User: How does a binder cover a surface where greasy methionines and aromatic rings lie among charged side chains and exposed backbone? My target is a DUF4926 domain-containing protein from Autographiviridae, and the binder is a 94-residue minibinder.

Target: MSHFCEGDRVKAVRVTKHGVMNPEPWAVGQVGTIRSCHTMGGEAFYEVQFGHMSDNIDEICLERIYD

Starting binder: MTLEVEIEFYWEDGEIRARVELRSPKHGVVTLKMTVADEKDLERQVSKVLRKFLSELSDEQIEEIIEKAKEAFNEVKSDPNLKATVRVTLEVEN

Backbone model:
């Protein structure tokens, strides 16, 4: 079950300890754009673009931004 | 067990992108993409996904993959018409 699509605006809002792909420290609190969407074994993770850098981040660490 | 890593670097819309394919018995095939700004960024992103999806790799094996990836990245960075692919097959303990 995927909550985000390419082009969606999201914020990296948390880091967890459960072995998920956490946002980098510099990405926490930042708003980015979904660039690609991936699924592995029921886990959803996303390529999120923050300016000229990207990070692949687990869905659980992201929240949609309506801006 | 046999683990496979493929990383293709290419230019797209004025930036260098990578398509990463990871194969393992545990996860099957994982395909993902990233924008690669420089060598530090390459090392950060590739090591992150390798540790997540190919957790059986040693730090030494990850370092080897990253060094090969840096060579390919630098070739693509120098030539906007070039694509370059790194393919590594590794045997690890079960």
């Amino acid at each position: 079950m995927s909550h985000f699509c390419e082009g969606d605006r999201v914020k990296a809002v948390r880091v967890t300890k459960h072995g998920v792909m956490n946002p980098e420290p510099w990405a926490v609190g930042q708003v980015g754009t979904i660039r690609s969407c991936h699924t592995m074994g029921g886990e959803a993770f996303y390529e999120v673009q923050f300016g000229h850098m990207s990070d692949n981040i687990d869905e659980i660490c992201l929240e949609r931004i309506y801006d | 067990m046999t683990l496979e890593v493929e990383i293709e670097f290419y230019w797209e819309d004025g930036e260098i992108r990578a398509r990463v394919e990871l194969r393992s018995p545990k996860h099957g095939v994982v395909t993902l993409k990233m924008t690669v700004a420089d060598e530090k960024d390459l090392e950060r992103q590739v090591s992150k996904v390798l540790r997540k999806f190919l957790s059986e790799l040693s730090d030494e094996q990850i370092e080897e993959i990253i060094e090969k990836a840096k060579e390919a990245f630098n070739e693509v960075k120098s030539d906007p018409n070039l694509k370059a692919t790194v393919r590594v097959t590794l045997e690890v303990e079960n």

Expert: It has to bury nonpolar groups while finding partners for the polar groups it takes out of water. Every structure and outcome here is predicted by computation, and none comes from a binding measurement. Each step is compared with the template, the best design up to that point.

User: What comes of changing the binder's E to D at position 12 and L to Y at position 32?

Expert: The pair is computed to be strongly unfavorable. L32, on strand 3, rests against target H38 and F45, whereas tyrosine lies against target M21 and N56, perhaps because it is too large for the original spot. On strand 1, D12 loses a glancing contact with target R35. Neither substitution can be blamed separately.

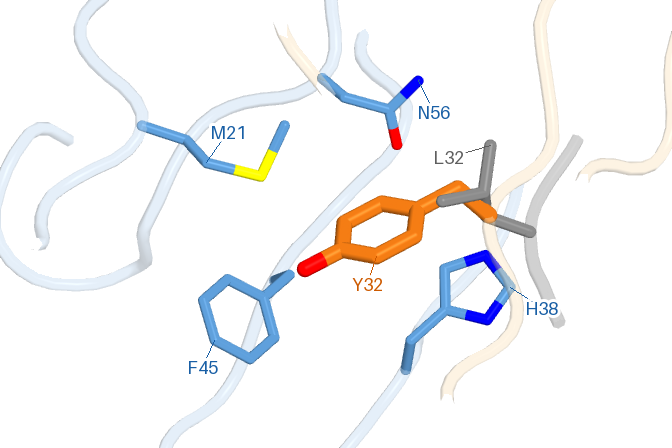
L to Y at position 32, with the old side chain gray, the new one orange, and target M21, H38, F45 and N56 blue. Here and below, any dashes link polar atoms that lie close in one sampled model; a bond that most other predictions lack is treated as absent in the text.

User: And M to K at position 34 with Q to N at position 45?

Expert: This too is computed to be very unfavorable. K34, on strand 3, gains a hydrogen bond to the backbone of target S54, but the shorter N45, on helix 1, loses glutamine's bond to that serine. Binder R44 also gives up its links to target S54 and D55, suggesting a disturbed polar network.

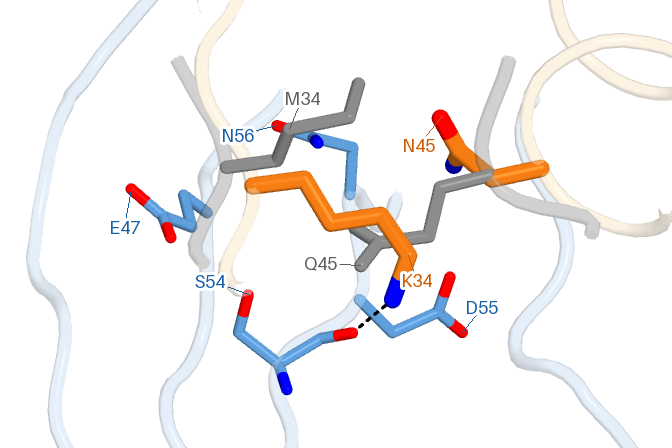
M to K at position 34 and Q to N at position 45, with target E47, S54, D55 and N56.

User: What about D to A at position 41?

Expert: Alanine is computed to be strongly unfavorable. D41, on helix 1, only grazes target M53, so its own contact explains little. Without it, though, binder R44 loses its salt bridge to target E24 and its bond to the S54 backbone. The aspartate may help position that arginine.

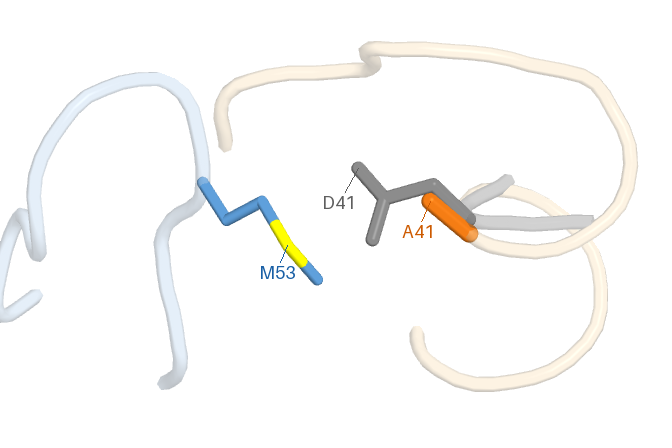
D to A at position 41, with target M53.

User: H to Y at position 27?

Expert: The computed effect is neutral, so the template stays. Either ring at this loop position leans on target M40.

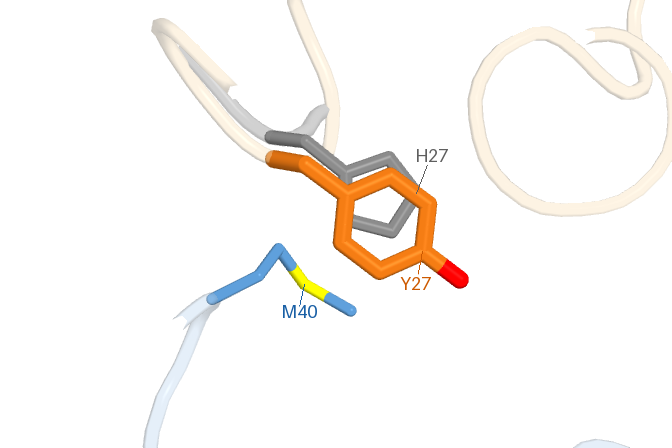
H to Y at position 27, with target M40.

User: How does T to P at position 31 fare?

Expert: It comes out about even and is not kept. This strand 3 residue retains its backbone hydrogen bond to target H38. Proline has no amide hydrogen to donate, so the bond presumably uses its carbonyl oxygen.

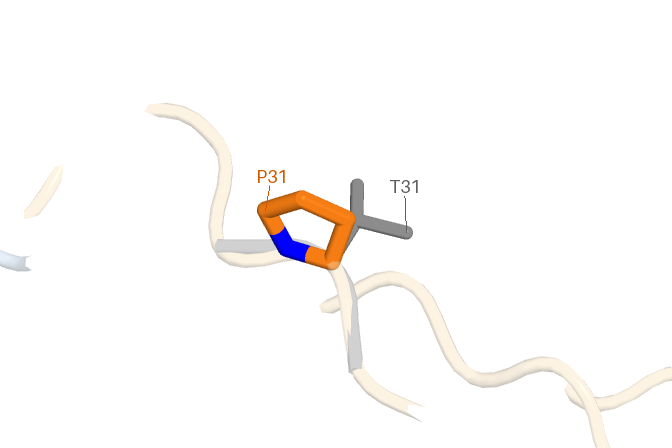
T to P at position 31 of the binder.

User: Suppose H to Y at position 27 comes with K to F at position 52.

Expert: Together they are computed to make little difference. Y27 still meets target M40. On helix 1, K52 touches target M21, bonds to the G19 backbone and forms a salt bridge with E43, while phenylalanine lies across target G19, V20 and M21. Added packing may offset the lost polar bonds.

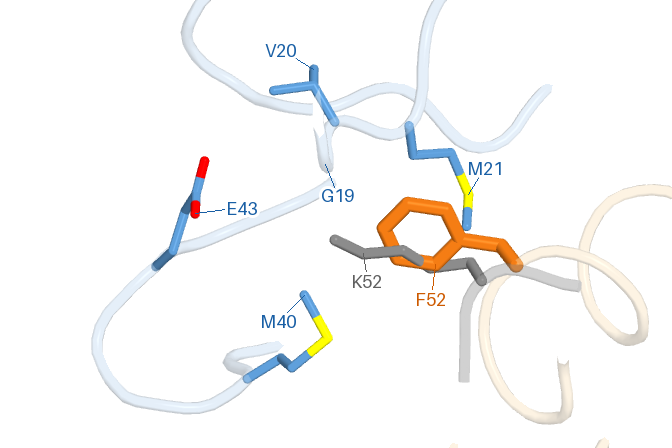
K to F at position 52, with target G19, V20, M21, M40 and E43.

User: What does K to A at position 68 do?

Expert: It is computed to be favorable and enters the template. Neither residue at this helix 2 position has a lasting contact with the target, so the contacts do not explain the gain. Alanine's preference for helices might help the binder's own fold.

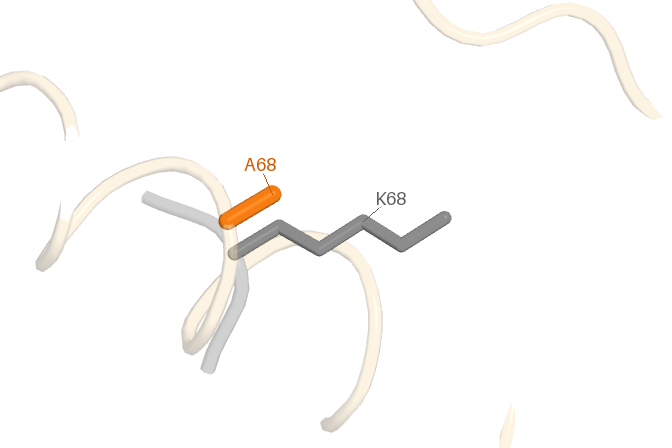
K to A at position 68 of the binder.

User: And K to N at position 52 with F to I at position 53?

Expert: This step is computed to be favorable, and both substitutions join A68 in the template. N52 gives up lysine's bond to target G19 and settles against V20 and M21. Beside it on helix 1, I53 keeps target M21 and M40 but no longer reaches F45. Meanwhile, binder K33 gains packing on target S36 and H38 and a backbone bond to H38, while binder T35 loses bonds to target Q49 and S54. Smaller helix side chains may let strand 3 seat differently, though the credit belongs to the pair.

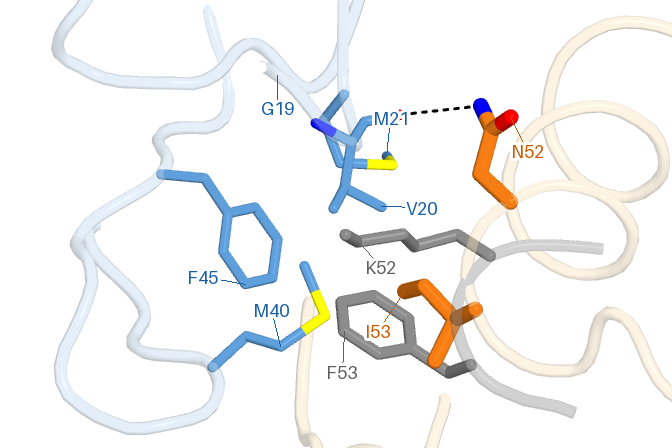
K to N at position 52 and F to I at position 53, with target G19, V20, M21, M40 and F45.

User: What about E to T at position 15 with K to E at position 48?

Expert: That combination is computed to be unfavorable. On strand 2, T15 loses the salt bridge to target R35. On helix 1, K48 pairs with target D55 and donates hydrogen bonds to the N22 and N56 backbones. Glutamate does neither, and it puts negative charge near target E24 and D55. Either substitution could be costly.

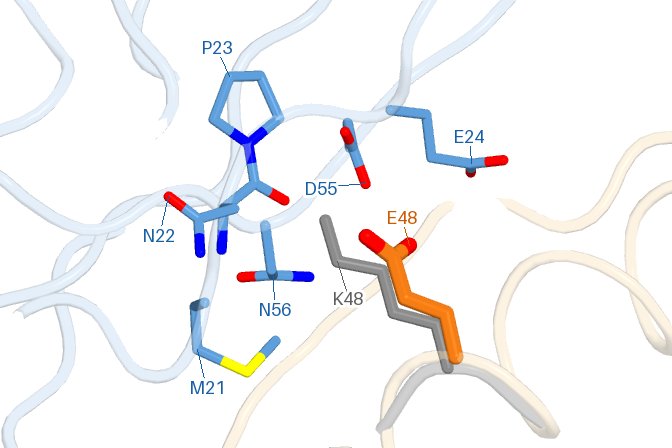
K to E at position 48, with target N22, E24, D55 and N56.

User: K to Q at position 33?

Expert: The prediction is essentially unchanged, and lysine stays. Glutamine makes the same backbone bonds to target H38 and N56 and also lies along S36 and H38, so the charge seems dispensable.

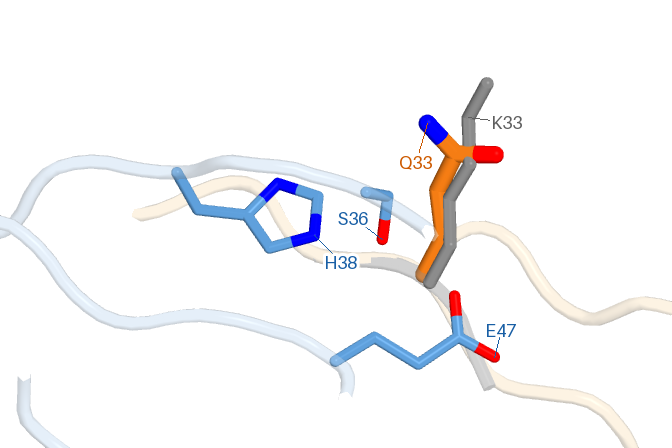
K to Q at position 33, with target S36, H38 and E47.

User: H to N at position 27?

Expert: This is computed to be neutral and is not adopted. Asparagine touches target M40 as histidine does, so a ring appears unnecessary. Elsewhere, gains and losses may cancel: binder T35 regains bonds to target Q49 and S54, while binder I53 leaves target M21.

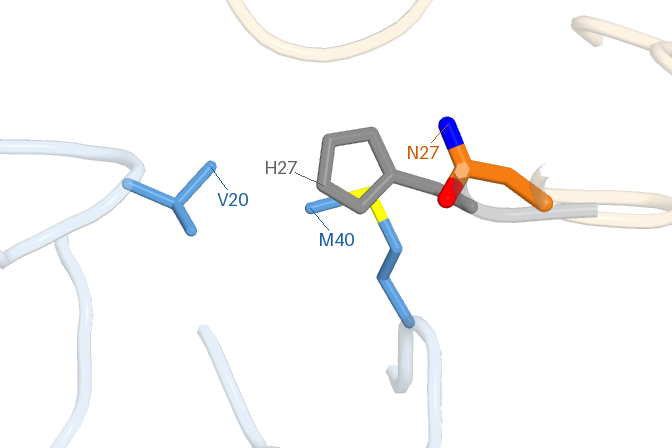
H to N at position 27, with target V20 and M40.

User: What if K to Q at position 33 is paired with R to N at position 44?

Expert: The result is computed to be unfavorable. R44 stretches from helix 1 across target E24, W26 and M53, pairing with E24 and bonding to the S54 backbone. The short, neutral asparagine merely brushes E24. Binder Q33 keeps only its backbone bond to target N56, but since that substitution is neutral alone, losing arginine is the likelier cause.

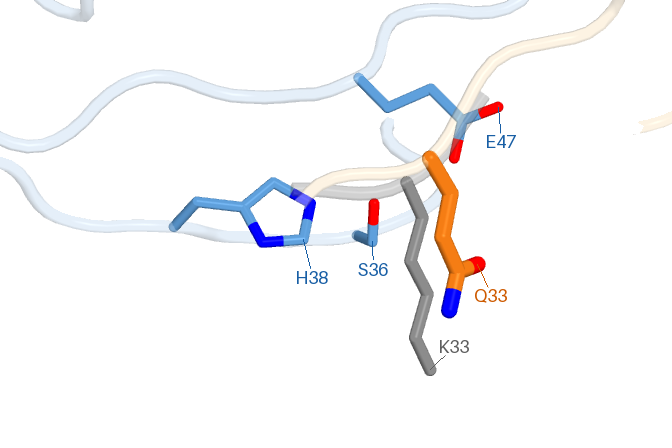
K to Q at position 33, with target S36, H38 and E47.

User: How does T to P at position 31 do on the present template?

Expert: Again it is computed to be neutral, and threonine stays. The backbone bond to target H38 survives, consistent with the main chain doing the work here.

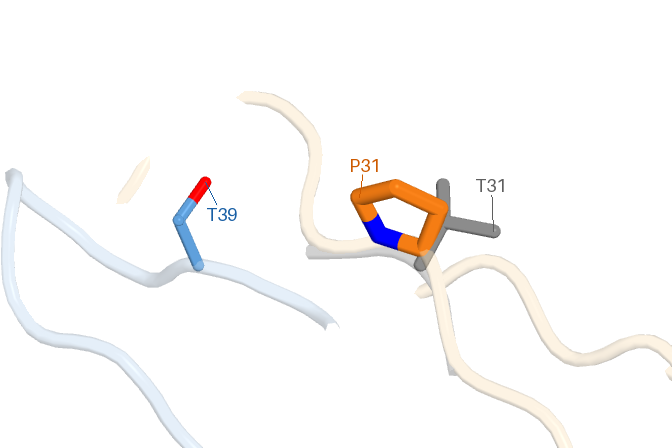
T to P at position 31, with target T39.

User: And R to K at position 44 with K to Y at position 48?

Expert: These are computed to be highly unfavorable. The binder cannot be placed reliably on the target, so there are no new contacts to interpret. Lysine lacks arginine's broad hydrogen-bonding head and tyrosine lacks a charge, which plausibly weakens the template's links around target E24 and D55.

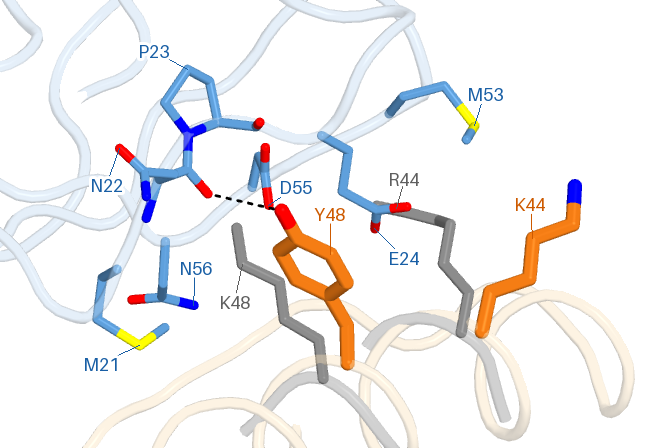
R to K at position 44 and K to Y at position 48, with target N22, E24, M53, D55 and N56.

User: What of D to E at position 41 with Q to V at position 45?

Expert: By a wide margin, the step is computed to be unfavorable. E41 skims target M53 just as aspartate does, but valine cannot make glutamine's hydrogen bond to target S54. Binder K33 also loses its backbone bond to target N56. The lost bonds may matter, although the longer acid cannot be cleared of blame.

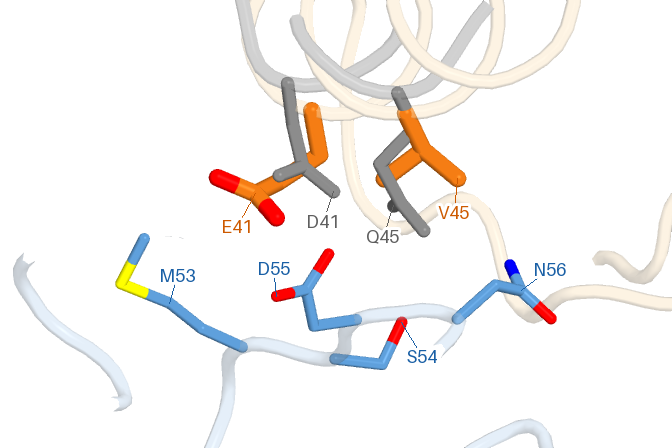
D to E at position 41 and Q to V at position 45, with target M53, S54, D55 and N56.

User: K to F at position 48 with N to Y at position 52?

Expert: The two rings together are computed to be strongly unfavorable. Y52 extends beyond target V20 and M21 to G19 and M40, and F48 meets M21. However, lysine's bonds to target N22, D55 and N56 vanish, and binder K33 loses its hold on target H38. Extra packing apparently cannot repay those losses.

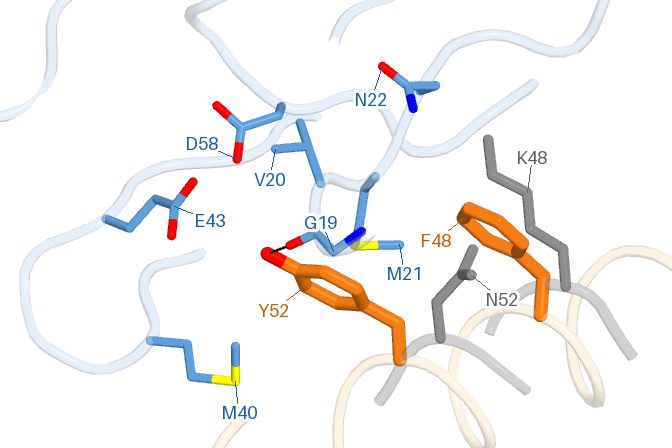
K to F at position 48 and N to Y at position 52, with target G19, V20, M21, N22 and M40.

User: How about M to K at position 34 with V to W at position 49?

Expert: This pairing is computed to be unfavorable. Both original residues hardly reach the target, whereas K34 bonds to the target S54 backbone and W49, on helix 1, to target N56. Yet binder R44 loses its salt bridge with target E24, so the new bonds may come at the expense of a more useful one.

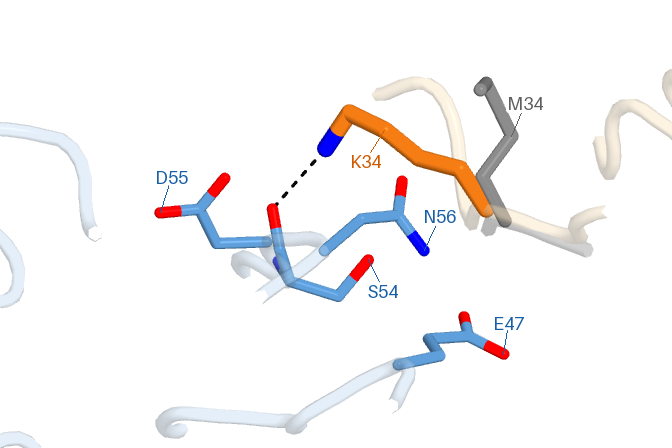
M to K at position 34, with target E47, S54, D55 and N56.

User: And K to R at position 48 with I to A at position 53?

Expert: The computed effect is very unfavorable. Arginine keeps target N22 and D55 and adds a salt bridge to E24, but loses the N56 backbone. Alanine still touches target M40 but falls short of M21. Altered bonding geometry, thinner nonpolar cover or both could be responsible.

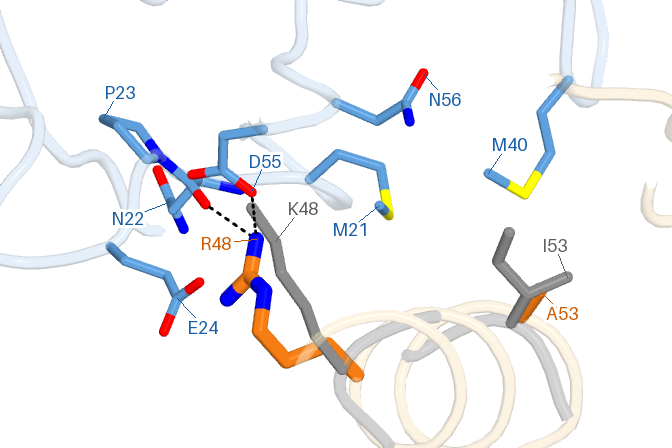
K to R at position 48 and I to A at position 53, with target M21, N22, E24, M40, D55 and N56.

User: V to W at position 30?

Expert: Tryptophan is computed to be unfavorable. On strand 3 it keeps valine's contacts with target M40 and F45 and adds V20, but binder H27 and I53 both lose touch with target M40. The large ring probably crowds its neighbors.

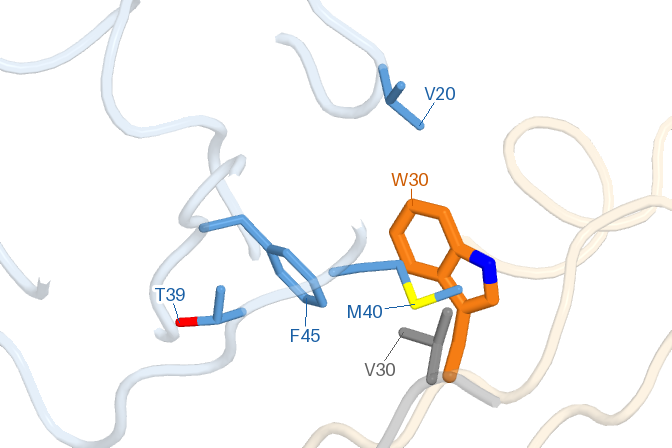
V to W at position 30, with target V20, T39, M40 and F45.

User: Which design comes out best overall?

Expert: The best carries K to N at position 52, F to I at position 53 and K to A at position 68. It is computed to be favorable relative to the start, with a confidently predicted interface.

Its sequence is: MTLEVEIEFYWEDGEIRARVELRSPKHGVVTLKMTVADEKDLERQVSKVLRNILSELSDEQIEEIIEAAKEAFNEVKSDPNLKATVRVTLEVEN

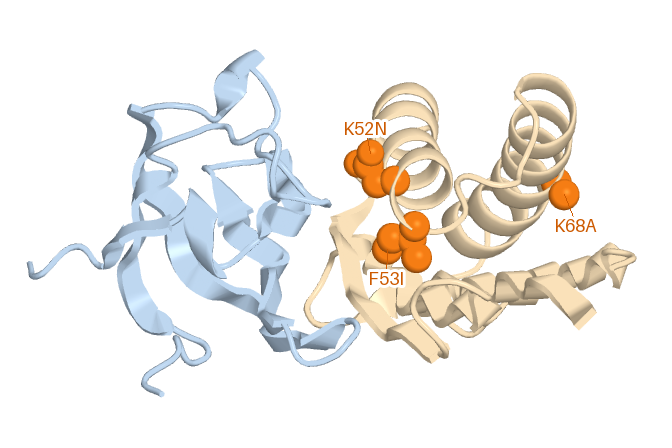
The final complex, with the target pale blue, the binder pale orange and side chains that differ from the start as orange spheres.

User: So what does this target want from a binder?

Expert: The predictions favor a strand whose backbone, at positions 31, 33 and 35, bonds to target H38, N56 and E47, with some freedom of side chain at 31 and 33 and in the loop at 27. Alongside it, binder E15 and R17 offer opposite charges to target R35 and E47.

They favor medium-sized nonpolar residues, V30, L32 and I53, over the target patch of M21, M40 and F45, with the compact binder N52 next door. On helix 1 they favor R44 and K48 facing target E24, D55 and nearby backbone, Q45 bonding to target S54, and D41 in apparent support. Much of that evidence comes from paired substitutions, so individual roles remain inferences.

The predictions argue against bulky rings at 30 or 32, trimming 41 or 53 to alanine, and placing an acid or an aromatic at 48. On this surface, extra contacts do not appear to pay when they disturb that polar network or displace neighboring packing.